Replacing nanobody side chains against a Ruminococcus amidoligase

The surface that the binder covers is built from helices, strands and loops, with nonpolar side chains lying among charged ones. It belongs to an amidoligase family protein from Ruminococcus, possibly a single domain of it, and the binder is a nanobody. Every structure and every change in binding described here is computed, not measured.

Target: MSSNFDGIKTRKYGIEIEMTGLTRSQAAKAMANVLDGRVEHEGGSYDKYVVTDAKNRKWAVVYDGSINCYNSNGDRASKSYSVEMNSPVLEYEDIPLLQEVVRALRRAGGVTGPRYCAG

Starting nanobody: EVQLVESGGGLVEAGGSLRLSCVASGLTLGILLAAWFRQVPGQEREFVSHIIWKSGSTYYADSVKGRFTISRDNAKNAMYLQMNELKPDDTAVYYCAALILYEDSYGYIEAEMFWGQGTQVTVSS

Structure prediction before any mutation:
């Protein structure tokens, strides 16, 4: 039996999600609550935060200079609200967890698209 | 809304080449992975190739290894299948597919396979 969907279910994947509306620290904490994980601030040029999940996989939150963030006046807002979430290598069975991580980021103020930020 | 639109199919002589394109529109979050499948009428849909969107890692069915190349352009949300050294056995309808993470109109985060309409590739002997 061959199924066009079953073959994909055995594949690994990852995603990078660019957002504004929250800081990298806030994003890391929101993710850690869902992942039952620990936050480490590694710093560096990308101001990197790492959240280690229950399976010892590393989720990262970094500065992304390509994200433009504007306040309600239309002026460029703080770089503190430039957030890129990088997932680890995930399996198809991790999709519900990934959905919960993204939902948590949304609840913490995350928005896709760099037009306006909470300031 | 998320849509996949294919192009590039056609009629080609054996030994020839074609390049298929698939462009995703309406994305809110991102593509997790993308793939090409093909189907001959009366047969089950067959895996051809896939690409892990983030890493760019590629995978191929044995029947096409060395002849077909999958690629993607992240900035354009597009993927391609370069098909070289085509054989009559490659004749099929080719479908692009992608597992896409998106936010629906109610604010729910969903992951779903989306499919293109299919494009016919015919390889004459």
């Amino acid at each position: 039996m061959s199924s066009n969907f079953d073959g994909i279910k055995t594949r690994k994947y990852g995603i990078e999600i660019e957002m504004t509306g929250l800081t990298r620290s806030q994003a890391a904490k929101a993710m850690a609550n869902v992942l039952d994980g620990r936050v480490e601030h590694e710093g560096g040029s990308y101001d990197k935060y790492v959240v280690t999940d229950a399976k010892n996989r590393k989720w990262a939150v970094v500065y992304d200079g390509s994200i433009n963030c504007y306040n309600s006046n239309g002026d460029r807002a703080s770089k503190s609200y430039s957030v890129e979430m990088n997932s680890p290598v995930l399996e198809y069975e991790d999709i519900p967890l990934l959905q919960e991580v993204v939902r948590a980021l949304r609840r913490a103020g995350g928005v896709t698209g760099p037009r306006y930020c909470a300031g | 809304e998320v849509q996949l639109v294919e192009s590039g199919g056609g009629l080609v002589e054996a030994g020839g080449s074609l390049r298929l394109s698939c462009v995703a529109s309406g994305l809110t979050l991102g593509i997790l992975l993308a793939a090409w499948f093909r189907q001959v009428p009366g047969q089950e849909r067959e895996f051809v190739s896939h690409i892990i969107w983030k890493s760019g890692s590629t995978y191929y069915a044995d029947s096409v290894k060395g002849r077909f190349t999958i690629s993607r352009d992240n900035a354009k949300n597009a993927m391609y299948l370069q098909m070289n050294e085509l054989k009559p056995d490659d004749t099929a309808v080719y479908y692009c597919a992608a597992l896409i993470l998106y936010e629906d109109s109610y604010g729910y985060i969903e992951a779903e396979m989306f499919w293109g309409q299919g494009t016919q590739v015919t390889v004459s002997s």

Residues are numbered sequentially along each chain, not by an antibody scheme. Each design makes two replacements in the incumbent, the best nanobody so far.

Design 1. Does Ala111→Pro + Met113→Val reduce affinity for the target?

Result: No, predicted affinity rises, and this design becomes the incumbent. In CDR3, Pro111 keeps alanine's contact with target Ile95, while the shorter Val113 holds target Phe5 but lets go of Ile8. Elsewhere, binder Thr28 and Leu32 gain backbone hydrogen bonds to target Thr112 and Gly14, though binder Lys54 loses one to target Ser87. The benefit may come from this resettling.

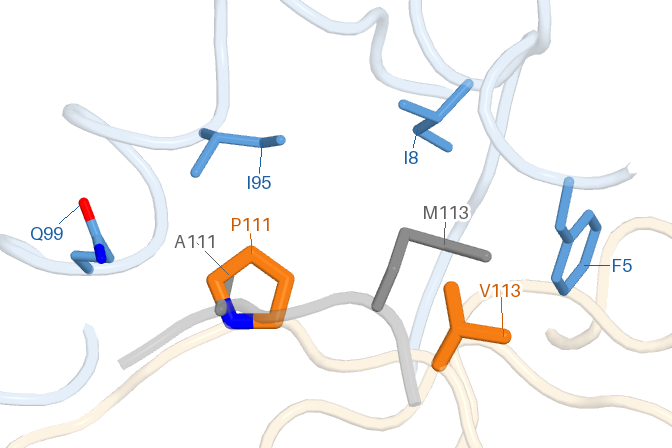
Ala111→Pro + Met113→Val near target Phe5, Ile8 and Ile95, with old side chains gray, new ones orange and target residues blue. Here and below, any dashes link polar atoms that lie close in one sampled model; the discussion ignores those that don't recur across predictions.

Design 2. How does Leu29→Phe + Ala98→Leu compare with the incumbent?

Result: It is predicted to fall far short, and is dropped. In the incumbent, CDR1's Leu29 rests on target Val102, and CDR3's Ala98 only grazes target Phe5. The variant has no reliable pose, so contacts cannot show whether either larger side chain causes crowding.

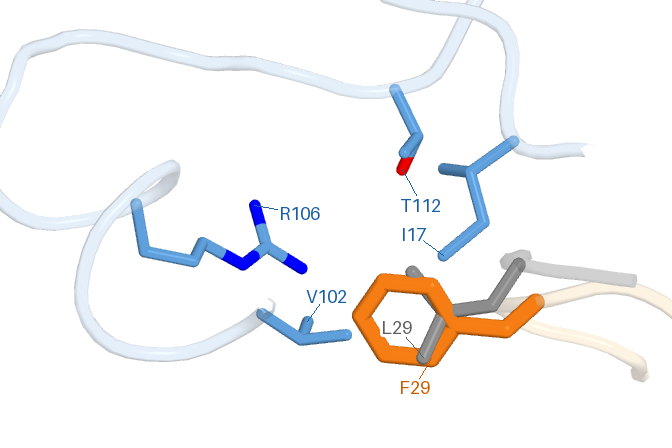
Leu29→Phe beside target Ile17, Val102, Arg106 and Thr112.

Design 3. How does Leu33→Ile + Pro111→Val change affinity?

Result: It probably raises it, and both replacements are kept. In CDR1, Ile33 trades leucine's contacts with target Phe5 and Arg11 for Ile8. Val111 retains target Ile95 and adds Gln99, and binder Lys54 regains its bond to target Ser87. The branched side chains may fit these helical surfaces better, though their contributions cannot be separated.

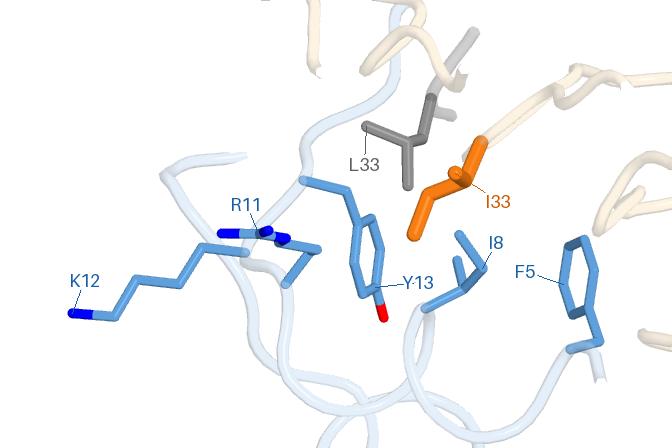
Leu33→Ile near target Phe5, Ile8 and Arg11.

Design 4. Does His50→Glu + Glu103→Phe sacrifice binding strength?

Result: Yes, predicted strength falls, so the incumbent stays. In CDR2, Glu50 turns histidine's hydrogen bond with target Arg11 into a salt bridge but loses target Ile8. In CDR3, Phe103 lies against target Arg106, where glutamate forms a salt bridge. The new charge pair may not make up for the lost one.

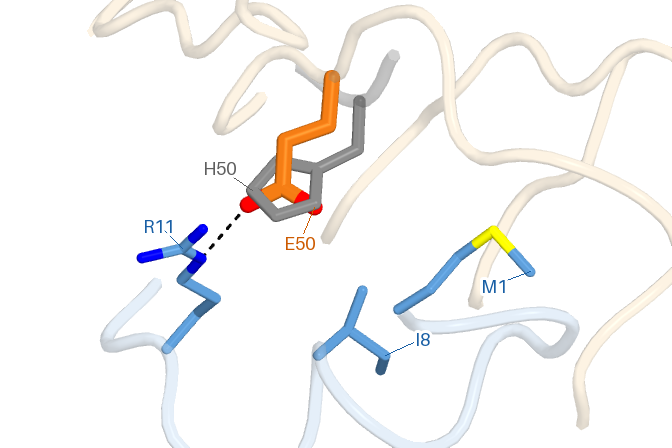
His50→Glu near target Ile8 and Arg11.

Design 5. Does Gly30→Pro + Leu32→Arg weaken binding?

Result: Yes, greatly in the prediction, and the pair is discarded. In the incumbent's CDR1, Gly30 skims target Ile15, and Leu32 nestles among target Tyr13, Ile15 and Leu98. No dependable pose emerges for the variant. Arginine may put a charge into that nonpolar patch, and proline may restrict the loop.

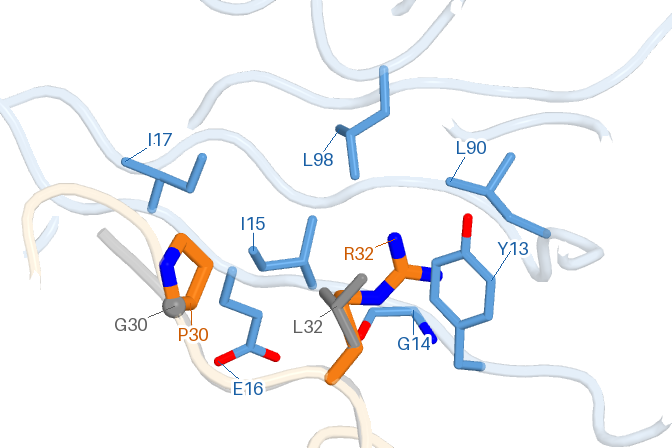
Gly30→Pro + Leu32→Arg laid onto the earlier design's pose, near target Tyr13, Ile15 and Leu98.

Design 6. Does Ile33→Leu + Ser105→Pro reduce affinity?

Result: Yes, computed affinity drops, and the incumbent stands. Either side chain at binder position 33 touches target Ile8, and neither residue at CDR3 position 105 makes lasting contact. The contacts do not explain the loss.

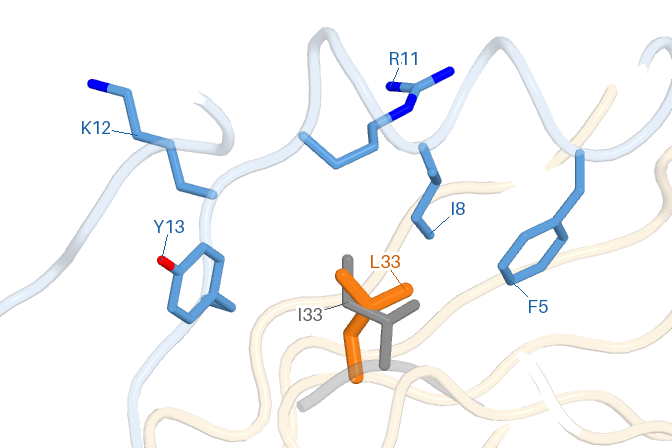
Ile33→Leu near target Phe5, Ile8 and Arg11.

Design 7. How does Ala98→Phe + Leu101→Glu measure up to the incumbent?

Result: It probably performs far worse, and is set aside. Binder Phe98 loses even alanine's faint touch on target Phe5. CDR3's Glu101 gives up leucine's packing on target Ile15 and merely brushes Ile17 and Glu18. The nanobody shifts, pulling its Leu32 off target Tyr13 and Leu98. A carboxylate plausibly suits this greasy patch poorly.

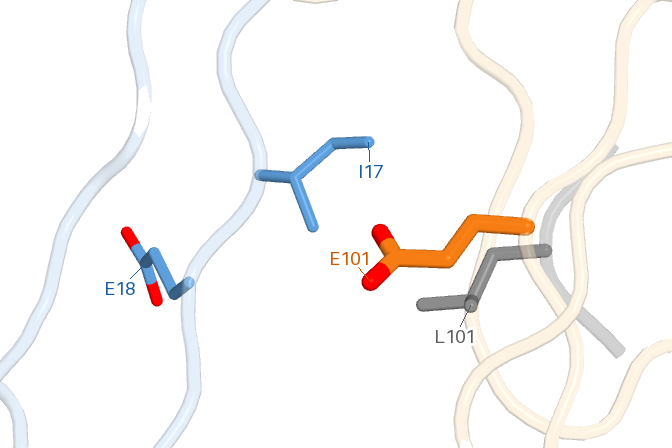
Leu101→Glu near target Ile17 and Glu18, with the old binder laid onto the new pose.

Design 8. What does Leu32→Tyr + Tyr59→Asn do to affinity?

Result: It probably lowers it sharply, and neither is kept. The replacements remove leucine from the target's Tyr13, Ile15 and Leu98 patch and take a CDR2 ring off target Arg11. Tyrosine may be too bulky at position 32, but without a trustworthy pose that is conjecture.

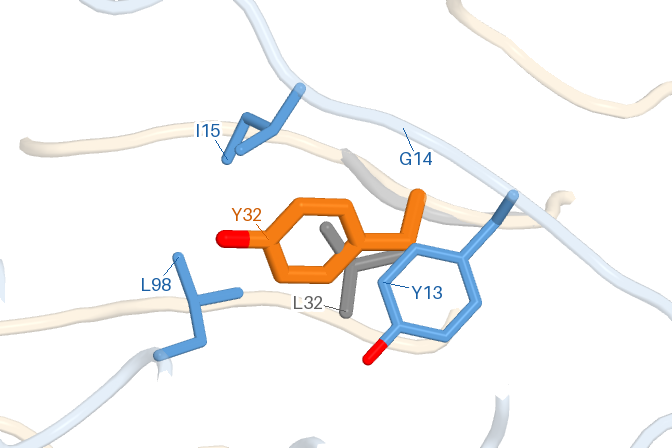
Leu32→Tyr laid onto the earlier design's pose, near target Tyr13, Ile15 and Leu98.

Design 9. Does Lys54→Ser + Glu103→Tyr give up binding strength?

Result: Yes, modelled strength declines, and the incumbent remains. In CDR2, Ser54 keeps the bond to target Ser87 and adds a backbone bond with Gly14, but no longer reaches Glu16. Tyr103 packs against target Arg106 without glutamate's salt bridge, and the pose moves. Removing charges that complement the target may account for the decline.

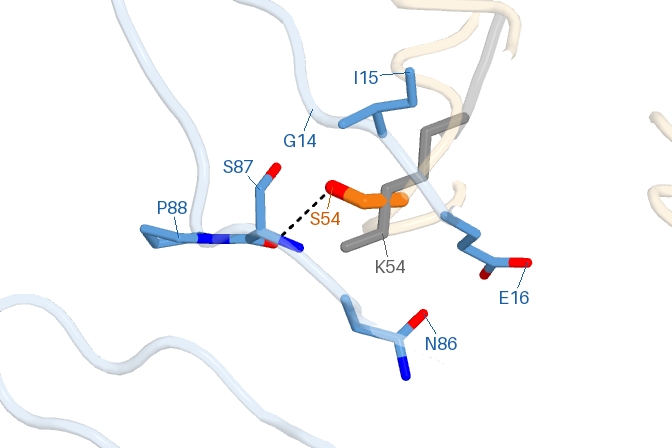
Lys54→Ser near target Gly14, Ile15, Glu16 and Ser87.

Design 10. Does Gly30→Leu + Lys54→Met weaken binding?

Result: Yes, predicted binding is far weaker, so the pair is rejected. Leu30 reaches target Ile15 and Ile17, but binder Leu32 and Leu101 both lose Ile15, suggesting that the added bulk displaces them. Met54 follows lysine along target Gly14, Ile15 and Glu16, yet lacks the amino group to bond with the backbone of Ser87.

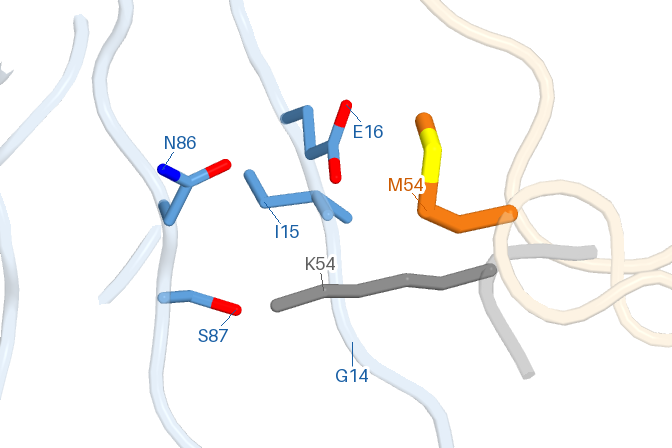
Lys54→Met near target Gly14, Ile15, Glu16 and Ser87.

Design 11. Does Leu29→Phe + His50→Glu reduce affinity?

Result: No, it is predicted to raise it, giving a new incumbent. Where Leu29 now touches only target Thr112, Phe29 also spans Ile17, Val102 and Arg106, apparently filling a broad recess. Glu50 again forms a salt bridge with target Arg11. Each replacement appears earlier in a losing pair, which casts suspicion on the partners there, Ala98→Leu and Glu103→Phe, although neither is tested alone.

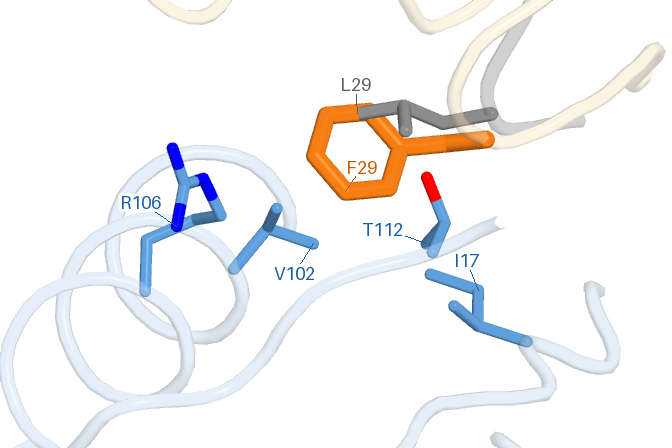
Leu29→Phe beside target Ile17, Val102, Arg106 and Thr112.

Design 12. How does Leu101→Val + Glu103→Gln fare against the incumbent?

Result: It probably underperforms, and is not kept. The shorter Val101 holds target Ile15 but loses Leu98. Neutral Gln103 offers target Arg106 a hydrogen bond in place of a salt bridge, and binder Ile109 loses its backbone bond to target Arg103. Both reach and charge may matter.

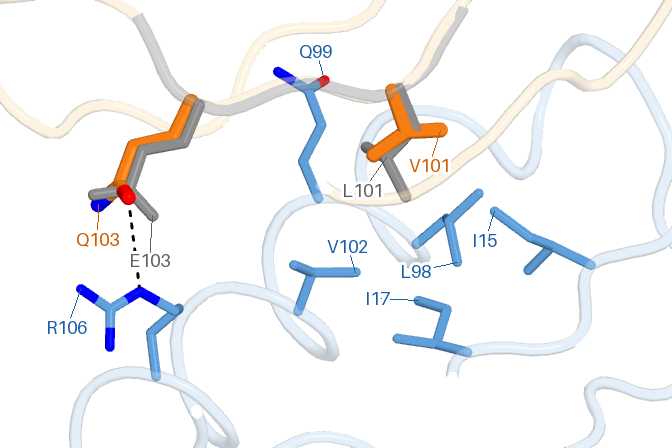
Leu101→Val + Glu103→Gln near target Ile15, Leu98 and Arg106.

Design 13. How does Leu32→Phe + Ile52→Asp change affinity?

Result: It probably lowers it steeply, leaving the incumbent in place. Phe32 keeps leucine's partners, though binder Leu101 loses target Leu98. In CDR2, Ile52 packs against target Arg11 and Tyr13, whereas Asp52 only grazes Tyr13 and Gly14. Lost nonpolar cover, crowding by the ring, or both could be responsible.

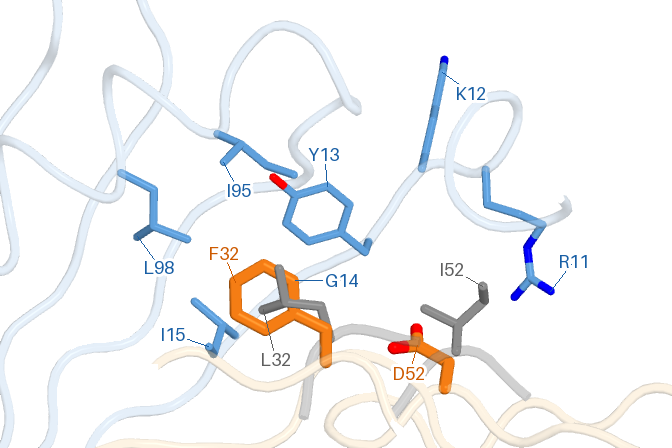
Leu32→Phe + Ile52→Asp near target Arg11, Tyr13, Ile15 and Leu98.

Design 14. Does Gly30→Phe + Val111→Pro sacrifice binding strength?

Result: Yes, the expected loss is large, and the design is dropped. Pro111 preserves valine's contacts. Phe30 reaches target Ile15, Ile17 and Thr112, but binder Phe29 loses target Ile17 and Val102, and binder Thr28 loses its backbone bond to target Thr112. The new ring seems to unseat its CDR1 neighbours.

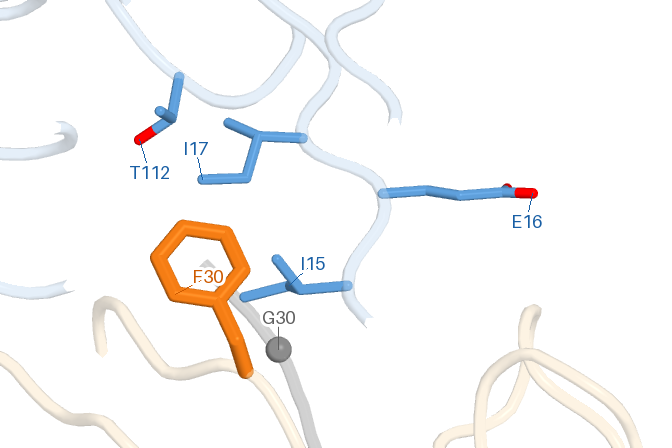
Gly30→Phe near target Ile15, Ile17 and Thr112.

Design 15. Does Gly30→Asn + Val111→Ser weaken binding?

Result: Yes, severely in the prediction, and the incumbent holds. Asn30 packs on target Ile15, and binder Thr28 again loses its bond to target Thr112. Small, polar Ser111 scarcely meets target Ile95 and Gln99. The loss may reflect both thinner packing and a loop shape that needs glycine.

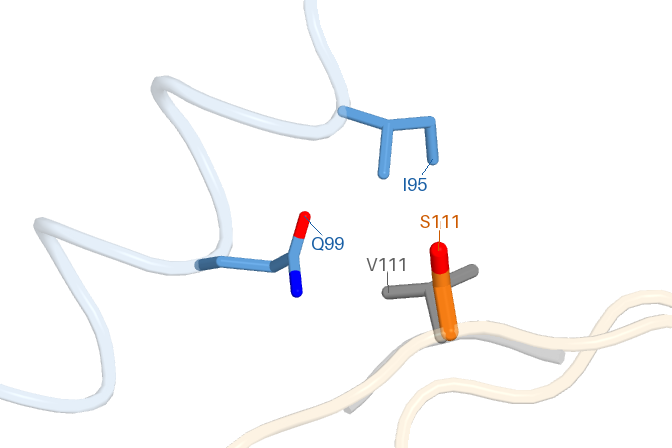
Val111→Ser near target Ile95 and Gln99.

The best overall is design 11, predicted to bind far better than the start and with a confidently modelled interface. It carries Leu29→Phe + Leu33→Ile + His50→Glu + Ala111→Val + Met113→Val.

Final nanobody: EVQLVESGGGLVEAGGSLRLSCVASGLTFGILIAAWFRQVPGQEREFVSEIIWKSGSTYYADSVKGRFTISRDNAKNAMYLQMNELKPDDTAVYYCAALILYEDSYGYIEVEVFWGQGTQVTVSS

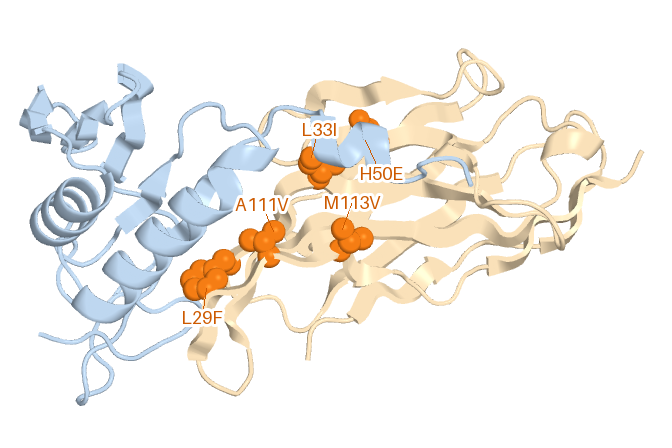
The final complex, with the target pale blue, the binder pale orange and side chains that differ from the start as orange spheres.

Because the replacements come in pairs, what this target wants is inferred. The predictions favor a nonpolar core, with binder Leu32 and Leu101 on target Ile15 and Leu98, and an aromatic ring at binder position 29 across target Ile17, Val102 and Thr112. They favor branched nonpolar residues around it: binder Ile33 on target Ile8, Ile52 on Tyr13, Val111 on Ile95 and Val113 on Phe5. Binder Ile109, never varied, adds packing and backbone bonds at target Gln99 and Arg103.

Among polar contacts, the predictions favor glutamates at binder positions 50 and 103, facing target Arg11 and Arg106, and lysine at 54, bonded to the backbone of target Ser87. They disfavor designs with a side chain added at binder Gly30, more bulk at binder 32 or 98, charge at 32, 52 or 101, serine at 111, or no negative charge at 103.